# Redesigning a minibinder for a LysR-family transcriptional regulator

Target, a LysR-family DNA-binding transcriptional regulator: MDMNIQKYMAFVSTVEHGSFTKAAEMLHYSQSGISRMITDLEKEWGVSILERGRSGVRLTSDGLKLLPYAKSVCEEYRKLQTQVEELNGLQSGLIRIGTFSSVATHWLPNIIKEFQKDYPNIDYELLLGDYMEIENWILEGRVDCGFLRLPTIPELETFFLEQDKLLVVLPENHPLANCDYFPADALNDYPFMLLEKGAKADVSEIFEECSVSPNVHFTTWDDYAIMSMVESGLGISILPQLILQRVPYRIVTKELEVPAYRKIGLAVRDKKSMSLAVKRFLDYMKYRSPN

Starting binder, 81 residues: MRRVLDFAPDLVPENGRIRIRVEFARGRYRSVSIRIRRDGDDVRITVDAIDRDGNERRIVVDFNARERSFDDVVREILRRL

In silico complex, binder last:
Amino acid sequence: MDMNIQKYMAFVSTVEHGSFTKAAEMLHYSQSGISRMITDLEKEWGVSILERGRSGVRLTSDGLKLLPYAKSVCEEYRKLQTQVEELNGLQSGLIRIGTFSSVATHWLPNIIKEFQKDYPNIDYELLLGDYMEIENWILEGRVDCGFLRLPTIPELETFFLEQDKLLVVLPENHPLANCDYFPADALNDYPFMLLEKGAKADVSEIFEECSVSPNVHFTTWDDYAIMSMVESGLGISILPQLILQRVPYRIVTKELEVPAYRKIGLAVRDKKSMSLAVKRFLDYMKYRSPN
Amino acid sequence: MRRVLDFAPDLVPENGRIRIRVEFARGRYRSVSIRIRRDGDDVRITVDAIDRDGNERRIVVDFNARERSFDDVVREILRRL
Repeated sequence: MDMNIQKYMAFVSTVEHGSFTKAAEMLHYSQSGISRMITDLEKEWGVSILERGRSGVRLTSDGLKLLPYAKSVCEEYRKLQTQVEELNGLQSGLIRIGTFSSVATHWLPNIIKEFQKDYPNIDYELLLGDYMEIENWILEGRVDCGFLRLPTIPELETFFLEQDKLLVVLPENHPLANCDYFPADALNDYPFMLLEKGAKADVSEIFEECSVSPNVHFTTWDDYAIMSMVESGLGISILPQLILQRVPYRIVTKELEVPAYRKIGLAVRDKKSMSLAVKRFLDYMKYRSPN
Repeated sequence: MRRVLDFAPDLVPENGRIRIRVEFARGRYRSVSIRIRRDGDDVRITVDAIDRDGNERRIVVDFNARERSFDDVVREILRRL
């Protein structure tokens, strides 16, 4: 008779997905079962936590106050389940991974493919965001590990994976499309399409180090939108080599005169408390690129 | 437009399953769940997508791996999303 944890999970999941139906699917209950669990929880607590409107589910002001604590209880229960899975040799379980788009597109498929061969009943949750979001997800316990640019915030512990080159992206007919190396000062001469994912762009260090101030015409968080804009002749950009693989855009990439890199690693909250699933998953990082 | 479903679709051995749930911090979709079940040559791919307005879409494709490649099926699914 475990009435409270299931109700907390129903509450948290319904808020996360905005839908009783989706929460029911995720937790393997009926929609009416989820609804009843929420009602029972409201009776137990003596407050209303969710409202049903015509466009779905809304959090009440009391629900907003209680949600962080319900999440914390659910997260500690997750840790218990993880320990049970480890004692049973990972014959089932869930790996939750924070990631950004280039890794999710170009590394994770083969890593998961190889991991699945040895652990065929593991499920995966991928939370896709920018570096700051991934850092926060690790700190909050929403993911078990995360891929990040290094260095991270000091609260996280990391494993280095790879240097990823930063390349200038040009339209095919650009005057410098045939250069051996793109001159750093030429970055000032053309409209610049800035990729900015969160508080600081990957290229900010390049601009500072090379003492350049490009004329930024557009800023976006979407790598592929940048590629499309460059293909159309709207300007130039700088993008990581990893996201540039196998793209369908007619663009040219060039190395900078002074080579620039980002370092990519896998981060966890604490190496000593890392789950067995994460430890085993780390052994598969060597499969991030196909043979 | 984001091509998370560009995962190499050979993730599942001949008799098995895989379940991957992707949550997005931003963009058109809030989440996408992918389930692949394979029994010999018979494959079922189920994709459940939820956009930021809460609209839900389910795409189910049953196919024979000898007749269609996973890549072809995944491209069809992506066009339908």

The binder's first strand pairs with a target strand through backbone hydrogen bonds to target Tyr124, Leu126 and Leu128. Its first helix lies against the target helix bearing Pro109, Ile112 and Lys113. A binder loop reaches target Asp130, Glu133, Trp137 and Trp221, while the binder's sheet faces target His17, Lys22 and Glu25.

All structures and binding effects described here are computed, not measured. Each variant is made from the best design so far and compared with it, beginning with the starting binder. Residues named in the questions are the binder's.

## 1. What happens with tyrosine in place of Phe7 and valine in place of Ile50?

Prediction: Predicted affinity is about the same, and neither change is kept.

In the binder's first helix, Phe7 rests against target Leu108, Pro109 and Leu126, whereas the more polar tyrosine meets only Pro109. In the third strand, the shorter valine loses isoleucine's contact with target Lys22. These contacts appear to contribute little.

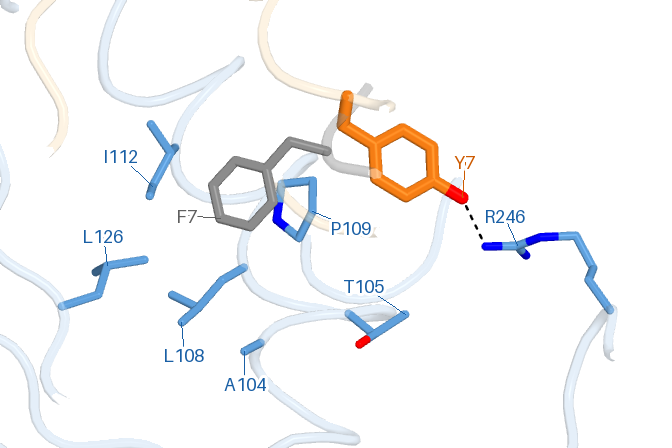
Tyrosine (orange) in place of binder Phe7 (gray), with target residues including Leu108, Pro109 and Leu126 in blue. Each close-up shows one of several predicted models, with close polar atoms joined by dashes; the text counts only contacts that most of the models share.

## 2. What about lysine in place of Ala8 and aspartate in place of Glu23?

Prediction: Predicted affinity decreases, so the starting binder stays.

Aspartate keeps the first strand's backbone bonds to target Leu126 and Leu128 but loses the salt bridge to target Arg142. Binder position 8, in the first helix, has no lasting target contact either way. The likely cause is reach: aspartate has glutamate's charge but is one carbon shorter.

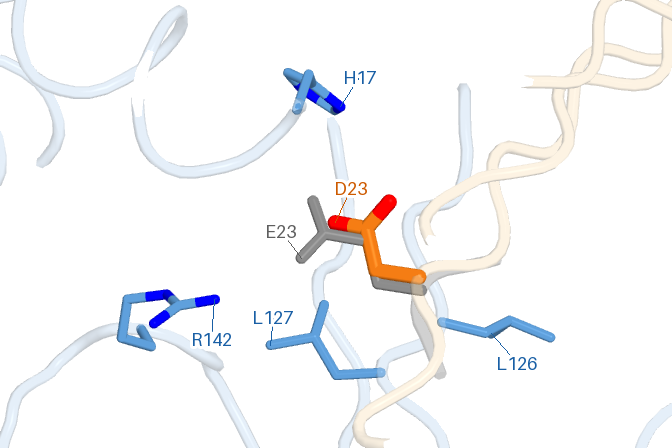
Aspartate in place of binder Glu23, with target Leu126, Leu127 and Arg142.

## 3. How does the binder fare with valine in place of Ala25 and histidine in place of Arg26?

Prediction: This variant has lower predicted affinity and is set aside.

In the binder loop, valine keeps alanine's contacts and adds target Gly129 and Glu133. Histidine still touches target Trp221, but a hydrogen bond to target Asp130 replaces arginine's salt bridges to Asp130 and Glu133. Binder Arg21 also loses target His17. A mostly neutral histidine probably suits this acidic patch less well, though valine may share the cost.

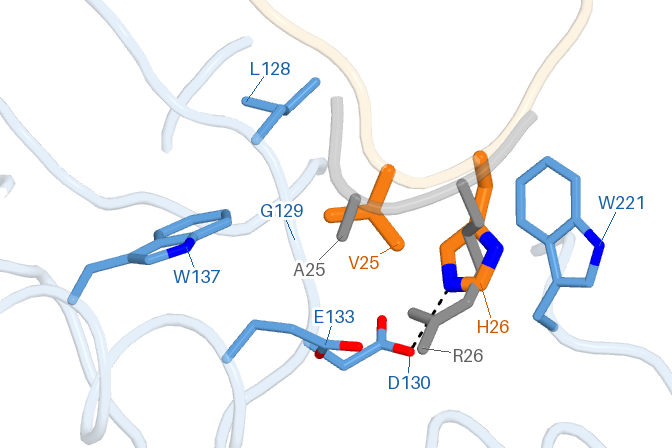
Valine and histidine in place of binder Ala25 and Arg26, with target Asp130, Glu133, Trp137 and Trp221.

## 4. What follows from tyrosine in place of Arg26 and lysine in place of Arg58?

Prediction: Predicted affinity is lower, and both changes are dropped.

Tyrosine hydrogen-bonds to target Asp130 and Glu133 and lies against Trp221, but it cannot form salt bridges with those acids. Binder position 58, in the fourth strand, stays off the interface. Because the loop keeps the same partners, the result suggests that its positive charge matters.

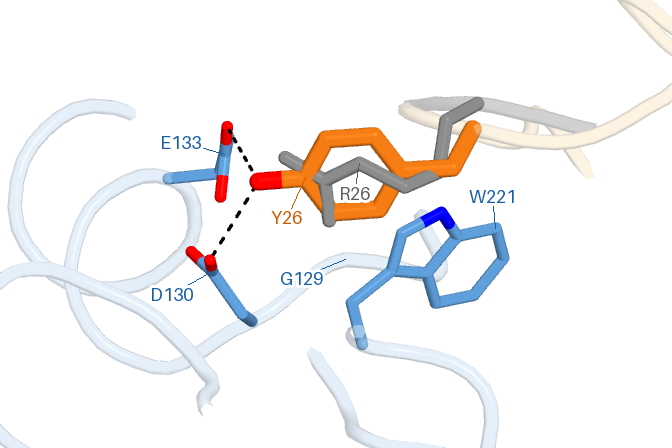
Tyrosine in place of binder Arg26, with target Asp130, Glu133 and Trp221.

## 5. What if lysine stands in place of both Arg30 and Arg35?

Prediction: Predicted affinity is essentially unchanged, and the starting binder remains.

Both positions lie in the binder's second strand. The hydrogen bond from position 30 moves from the backbone of target His17 to that of Val15, while position 35 loses its salt bridge to target Glu25. Neither original interaction seems essential.

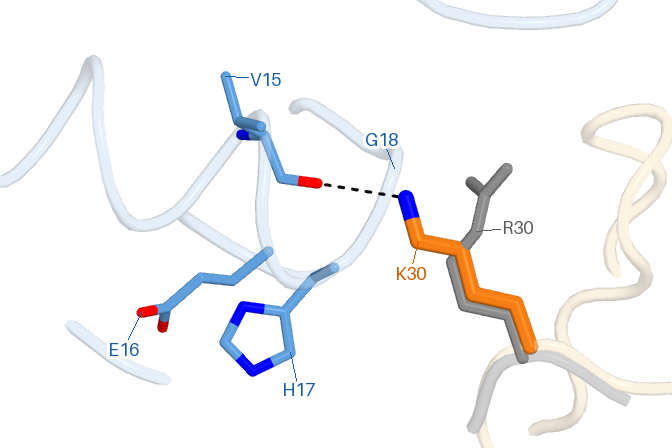
Lysine in place of binder Arg30, with target Val15 and His17.

## 6. What comes of glutamine in place of Arg26 and methionine in place of Arg30?

Prediction: Predicted affinity decreases sharply, and the variant is discarded.

Glutamine only grazes target Glu133, giving up the loop's salt bridges and its contact with target Trp221. Methionine trades the hydrogen bond to target His17 for contact with target Lys22, and binder Arg21 also parts from His17. Losing both charge and packing at position 26 plausibly explains much of the drop, although the changes are not separated.

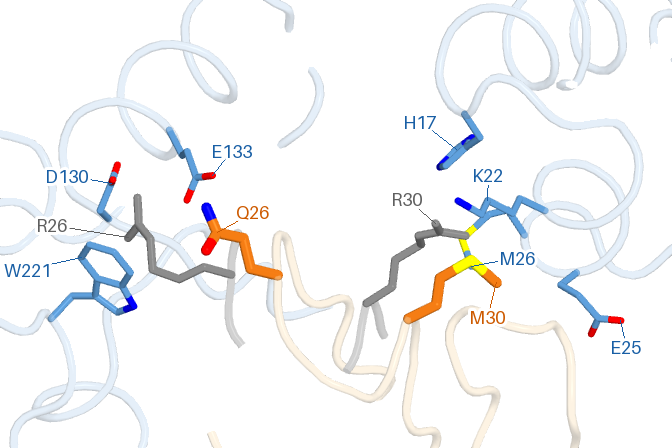
Glutamine and methionine in place of binder Arg26 and Arg30, with target His17, Lys22, Asp130, Glu133 and Trp221.

## 7. What is the effect of isoleucine in place of Leu11 and valine in place of Arg17?

Prediction: The pair gives lower predicted affinity and is not kept.

In the first helix, isoleucine meets target Ile112 and Lys113 as leucine does. In the first strand, binder Arg17 has a backbone hydrogen bond to target Gln116 and a salt bridge to Asp123, whereas valine merely brushes target Gln116 and Pro120. That makes position 17 the likelier cause.

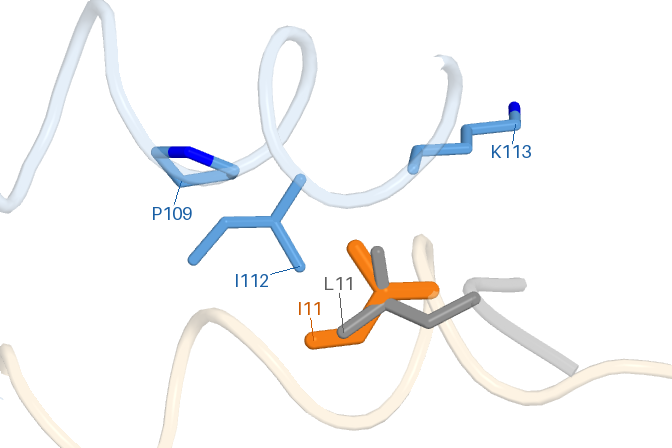
Isoleucine in place of binder Leu11, with target Pro109, Ile112 and Lys113.

## 8. What happens with lysine in place of both Arg17 and Arg26?

Prediction: Predicted affinity decreases, leaving the starting binder as the best design so far.

Binder Lys17 makes only glancing contact with target Gln116 and Pro120. Binder Lys26 holds on to target Asp130 and Trp221 but loses Glu133. Charge alone seems insufficient at one or both positions, perhaps because arginine's broad guanidinium group can engage more partners than lysine's amine.

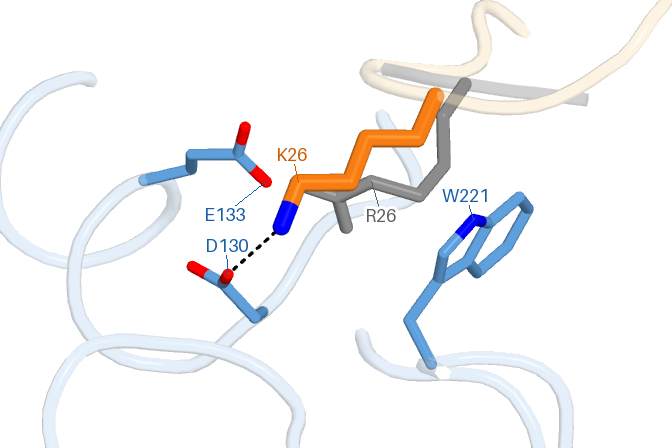
Lysine in place of binder Arg26, with target Asp130, Glu133 and Trp221.

## 9. What about phenylalanine in place of Arg3 and isoleucine in place of Val22?

Prediction: Predicted affinity increases, and this variant becomes the best design so far, with both changes carried forward.

Binder Arg3, in the first helix, has no stable target contact, but phenylalanine settles against target Ala104 and Leu126. In the first strand, isoleucine touches Leu126 as valine does. Covering nonpolar surface with the new ring is a plausible source of the gain, though the larger isoleucine may also help.

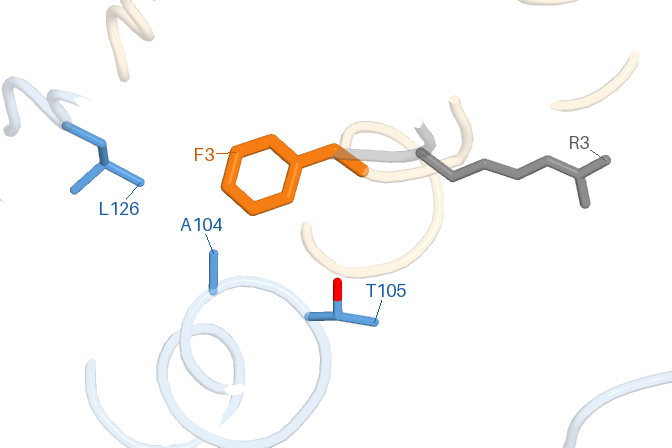
Phenylalanine in place of binder Arg3, with target Ala104, Thr105 and Leu126.

## 10. How does the binder fare with alanine in place of Arg17 and arginine in place of Ile18?

Prediction: Predicted affinity is much lower, so neither change is kept.

Alanine loses the contacts with target Gln116 and Asp123. Next along the strand, arginine gives up isoleucine's packing against target Gln116 and Tyr124 and hydrogen-bonds to target Asn121 and the Pro120 backbone. The binder's helix contacts also shift, with Phe3 moving from target Leu126 to Leu128. The new polar bonds apparently cannot repay the losses.

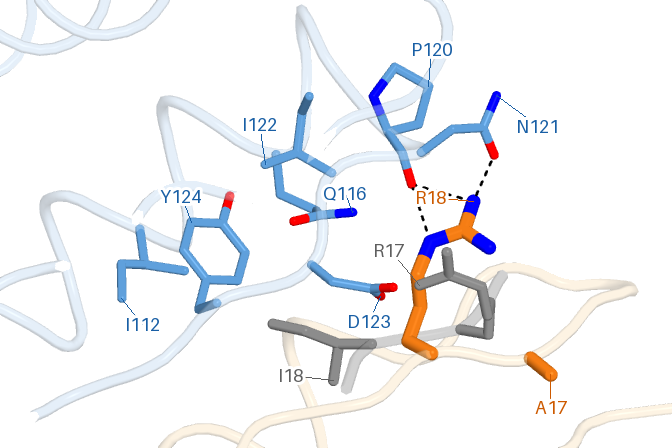
Alanine and arginine in place of binder Arg17 and Ile18, with target Gln116, Pro120, Asn121, Asp123 and Tyr124.

## 11. What follows from leucine in place of Ser33 and valine in place of Ile77?

Prediction: Predicted affinity holds roughly level, and the changes are not adopted.

Neither binder position, in the second strand and second helix respectively, steadily touches the target before or after. Elsewhere, binder Phe3 exchanges target Leu126 for Leu128, and binder Arg21 loses its salt bridge to target Glu125, with no evident net cost.

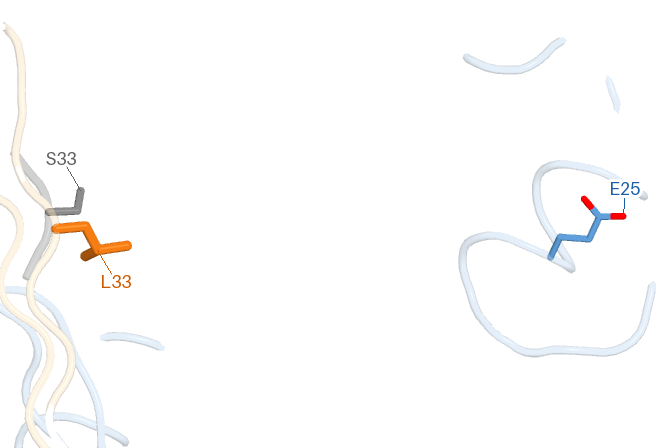
Leucine in place of binder Ser33, with target Glu25.

## 12. What comes of arginine in place of Ile18 and leucine in place of Ile34?

Prediction: With these changes predicted affinity is lower, and the best design so far stands.

Arginine touches and hydrogen-bonds to target Gln116 but loses target Tyr124. Binder position 34, in the second strand, remains outside the interface. Both variants with arginine at position 18 lose its contact with Tyr124, suggesting that a nonpolar side chain fits better beside that ring.

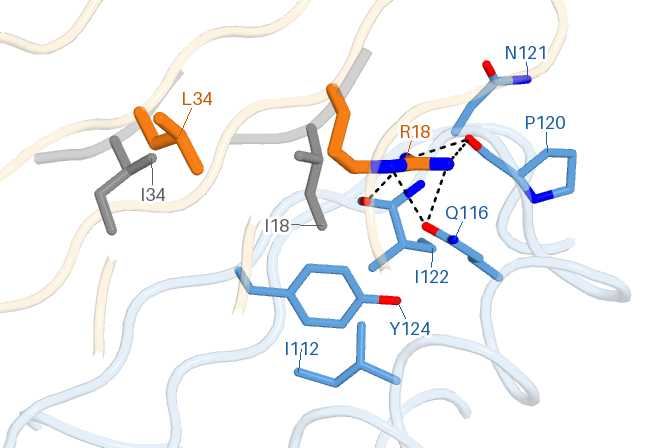
Arginine and leucine in place of binder Ile18 and Ile34, with target Gln116 and Tyr124.

## 13. What is the effect of tryptophan in place of Phe24 and leucine in place of Ala25?

Prediction: Predicted affinity decreases, and the pair is dropped.

At the end of the first strand, tryptophan rests on target Leu128 as phenylalanine does. Leucine keeps alanine's backbone bond to Leu128 and contact with target Trp137, and adds target Glu133. The contacts do not explain the decrease, although both variants that enlarge position 25 bring nonpolar bulk against Glu133, a partner of binder Arg26.

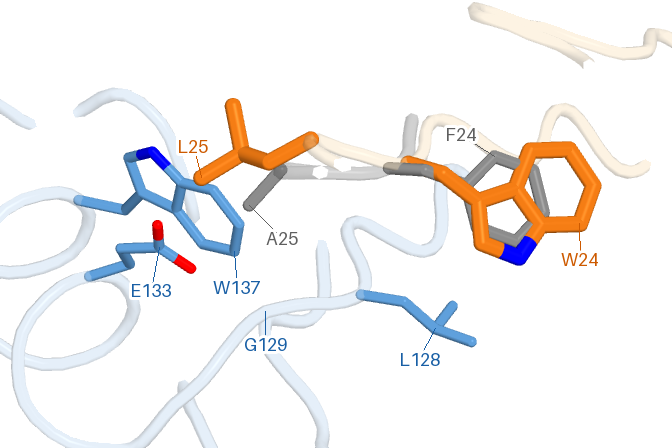
Tryptophan and leucine in place of binder Phe24 and Ala25, with target Leu128, Glu133 and Trp137.

## 14. What happens with alanine in place of Phe7 and isoleucine in place of Arg30?

Prediction: Predicted affinity is higher, and both changes are kept.

Binder Phe7 by now contacts only target Pro109, which alanine scarcely reaches. Isoleucine exchanges the hydrogen bond to target His17 for packing against target Lys22. Binder Arg21 and Ile50 gain packing against target Glu125 and Glu25, respectively. Isoleucine may suit the hydrocarbon stem of Lys22, but methionine also reaches that residue in variant 6, so the contact guarantees nothing. Neither change can be credited alone.

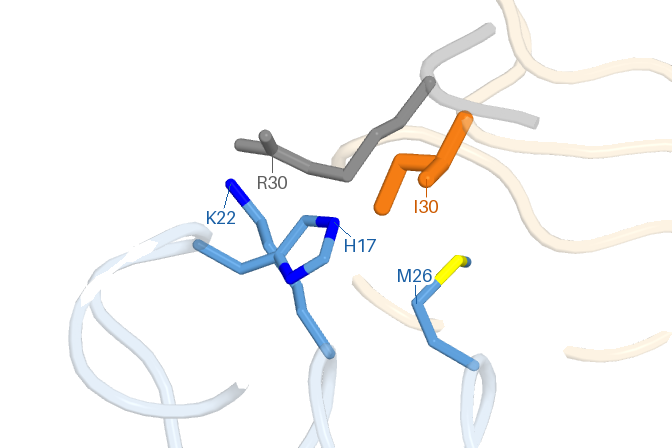
Isoleucine in place of binder Arg30, with target His17, Lys22 and Met26.

## The resulting design

Variant 14 is the best overall, with a confidently modelled interface and much higher predicted affinity than the starting binder. It carries phenylalanine in place of Arg3, alanine in place of Phe7, and isoleucine in place of both Val22 and Arg30.

Final binder: MRFVLDAAPDLVPENGRIRIRIEFARGRYISVSIRIRRDGDDVRITVDAIDRDGNERRIVVDFNARERSFDDVVREILRRL

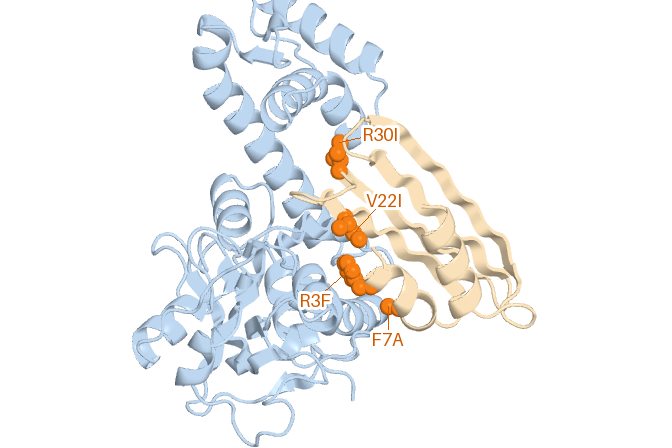
The whole final complex, with the target pale blue, the binder pale orange and the changed side chains as orange spheres.

## What this target wants from a binder

The predictions favor a binder strand paired with target Tyr124 through Leu128, with nonpolar side chains at binder positions 18, 20, 22 and 24. They favor arginine at 26 for target Asp130, Glu133 and Trp221, and glutamate at 23 to reach target Arg142. Arginine also appears preferred at 17, although in the final model it keeps only its backbone bond to target Gln116.

Around this core, the predicted gains come in pairs: an aromatic ring at binder position 3 with isoleucine at 22, and alanine at 7 with isoleucine at 30. The predictions argue against replacing binder Arg17 or Arg26, shortening Glu23, putting arginine at 18, or enlarging 24 and 25 together. Since every variant pairs two changes, each single-position preference remains an inference.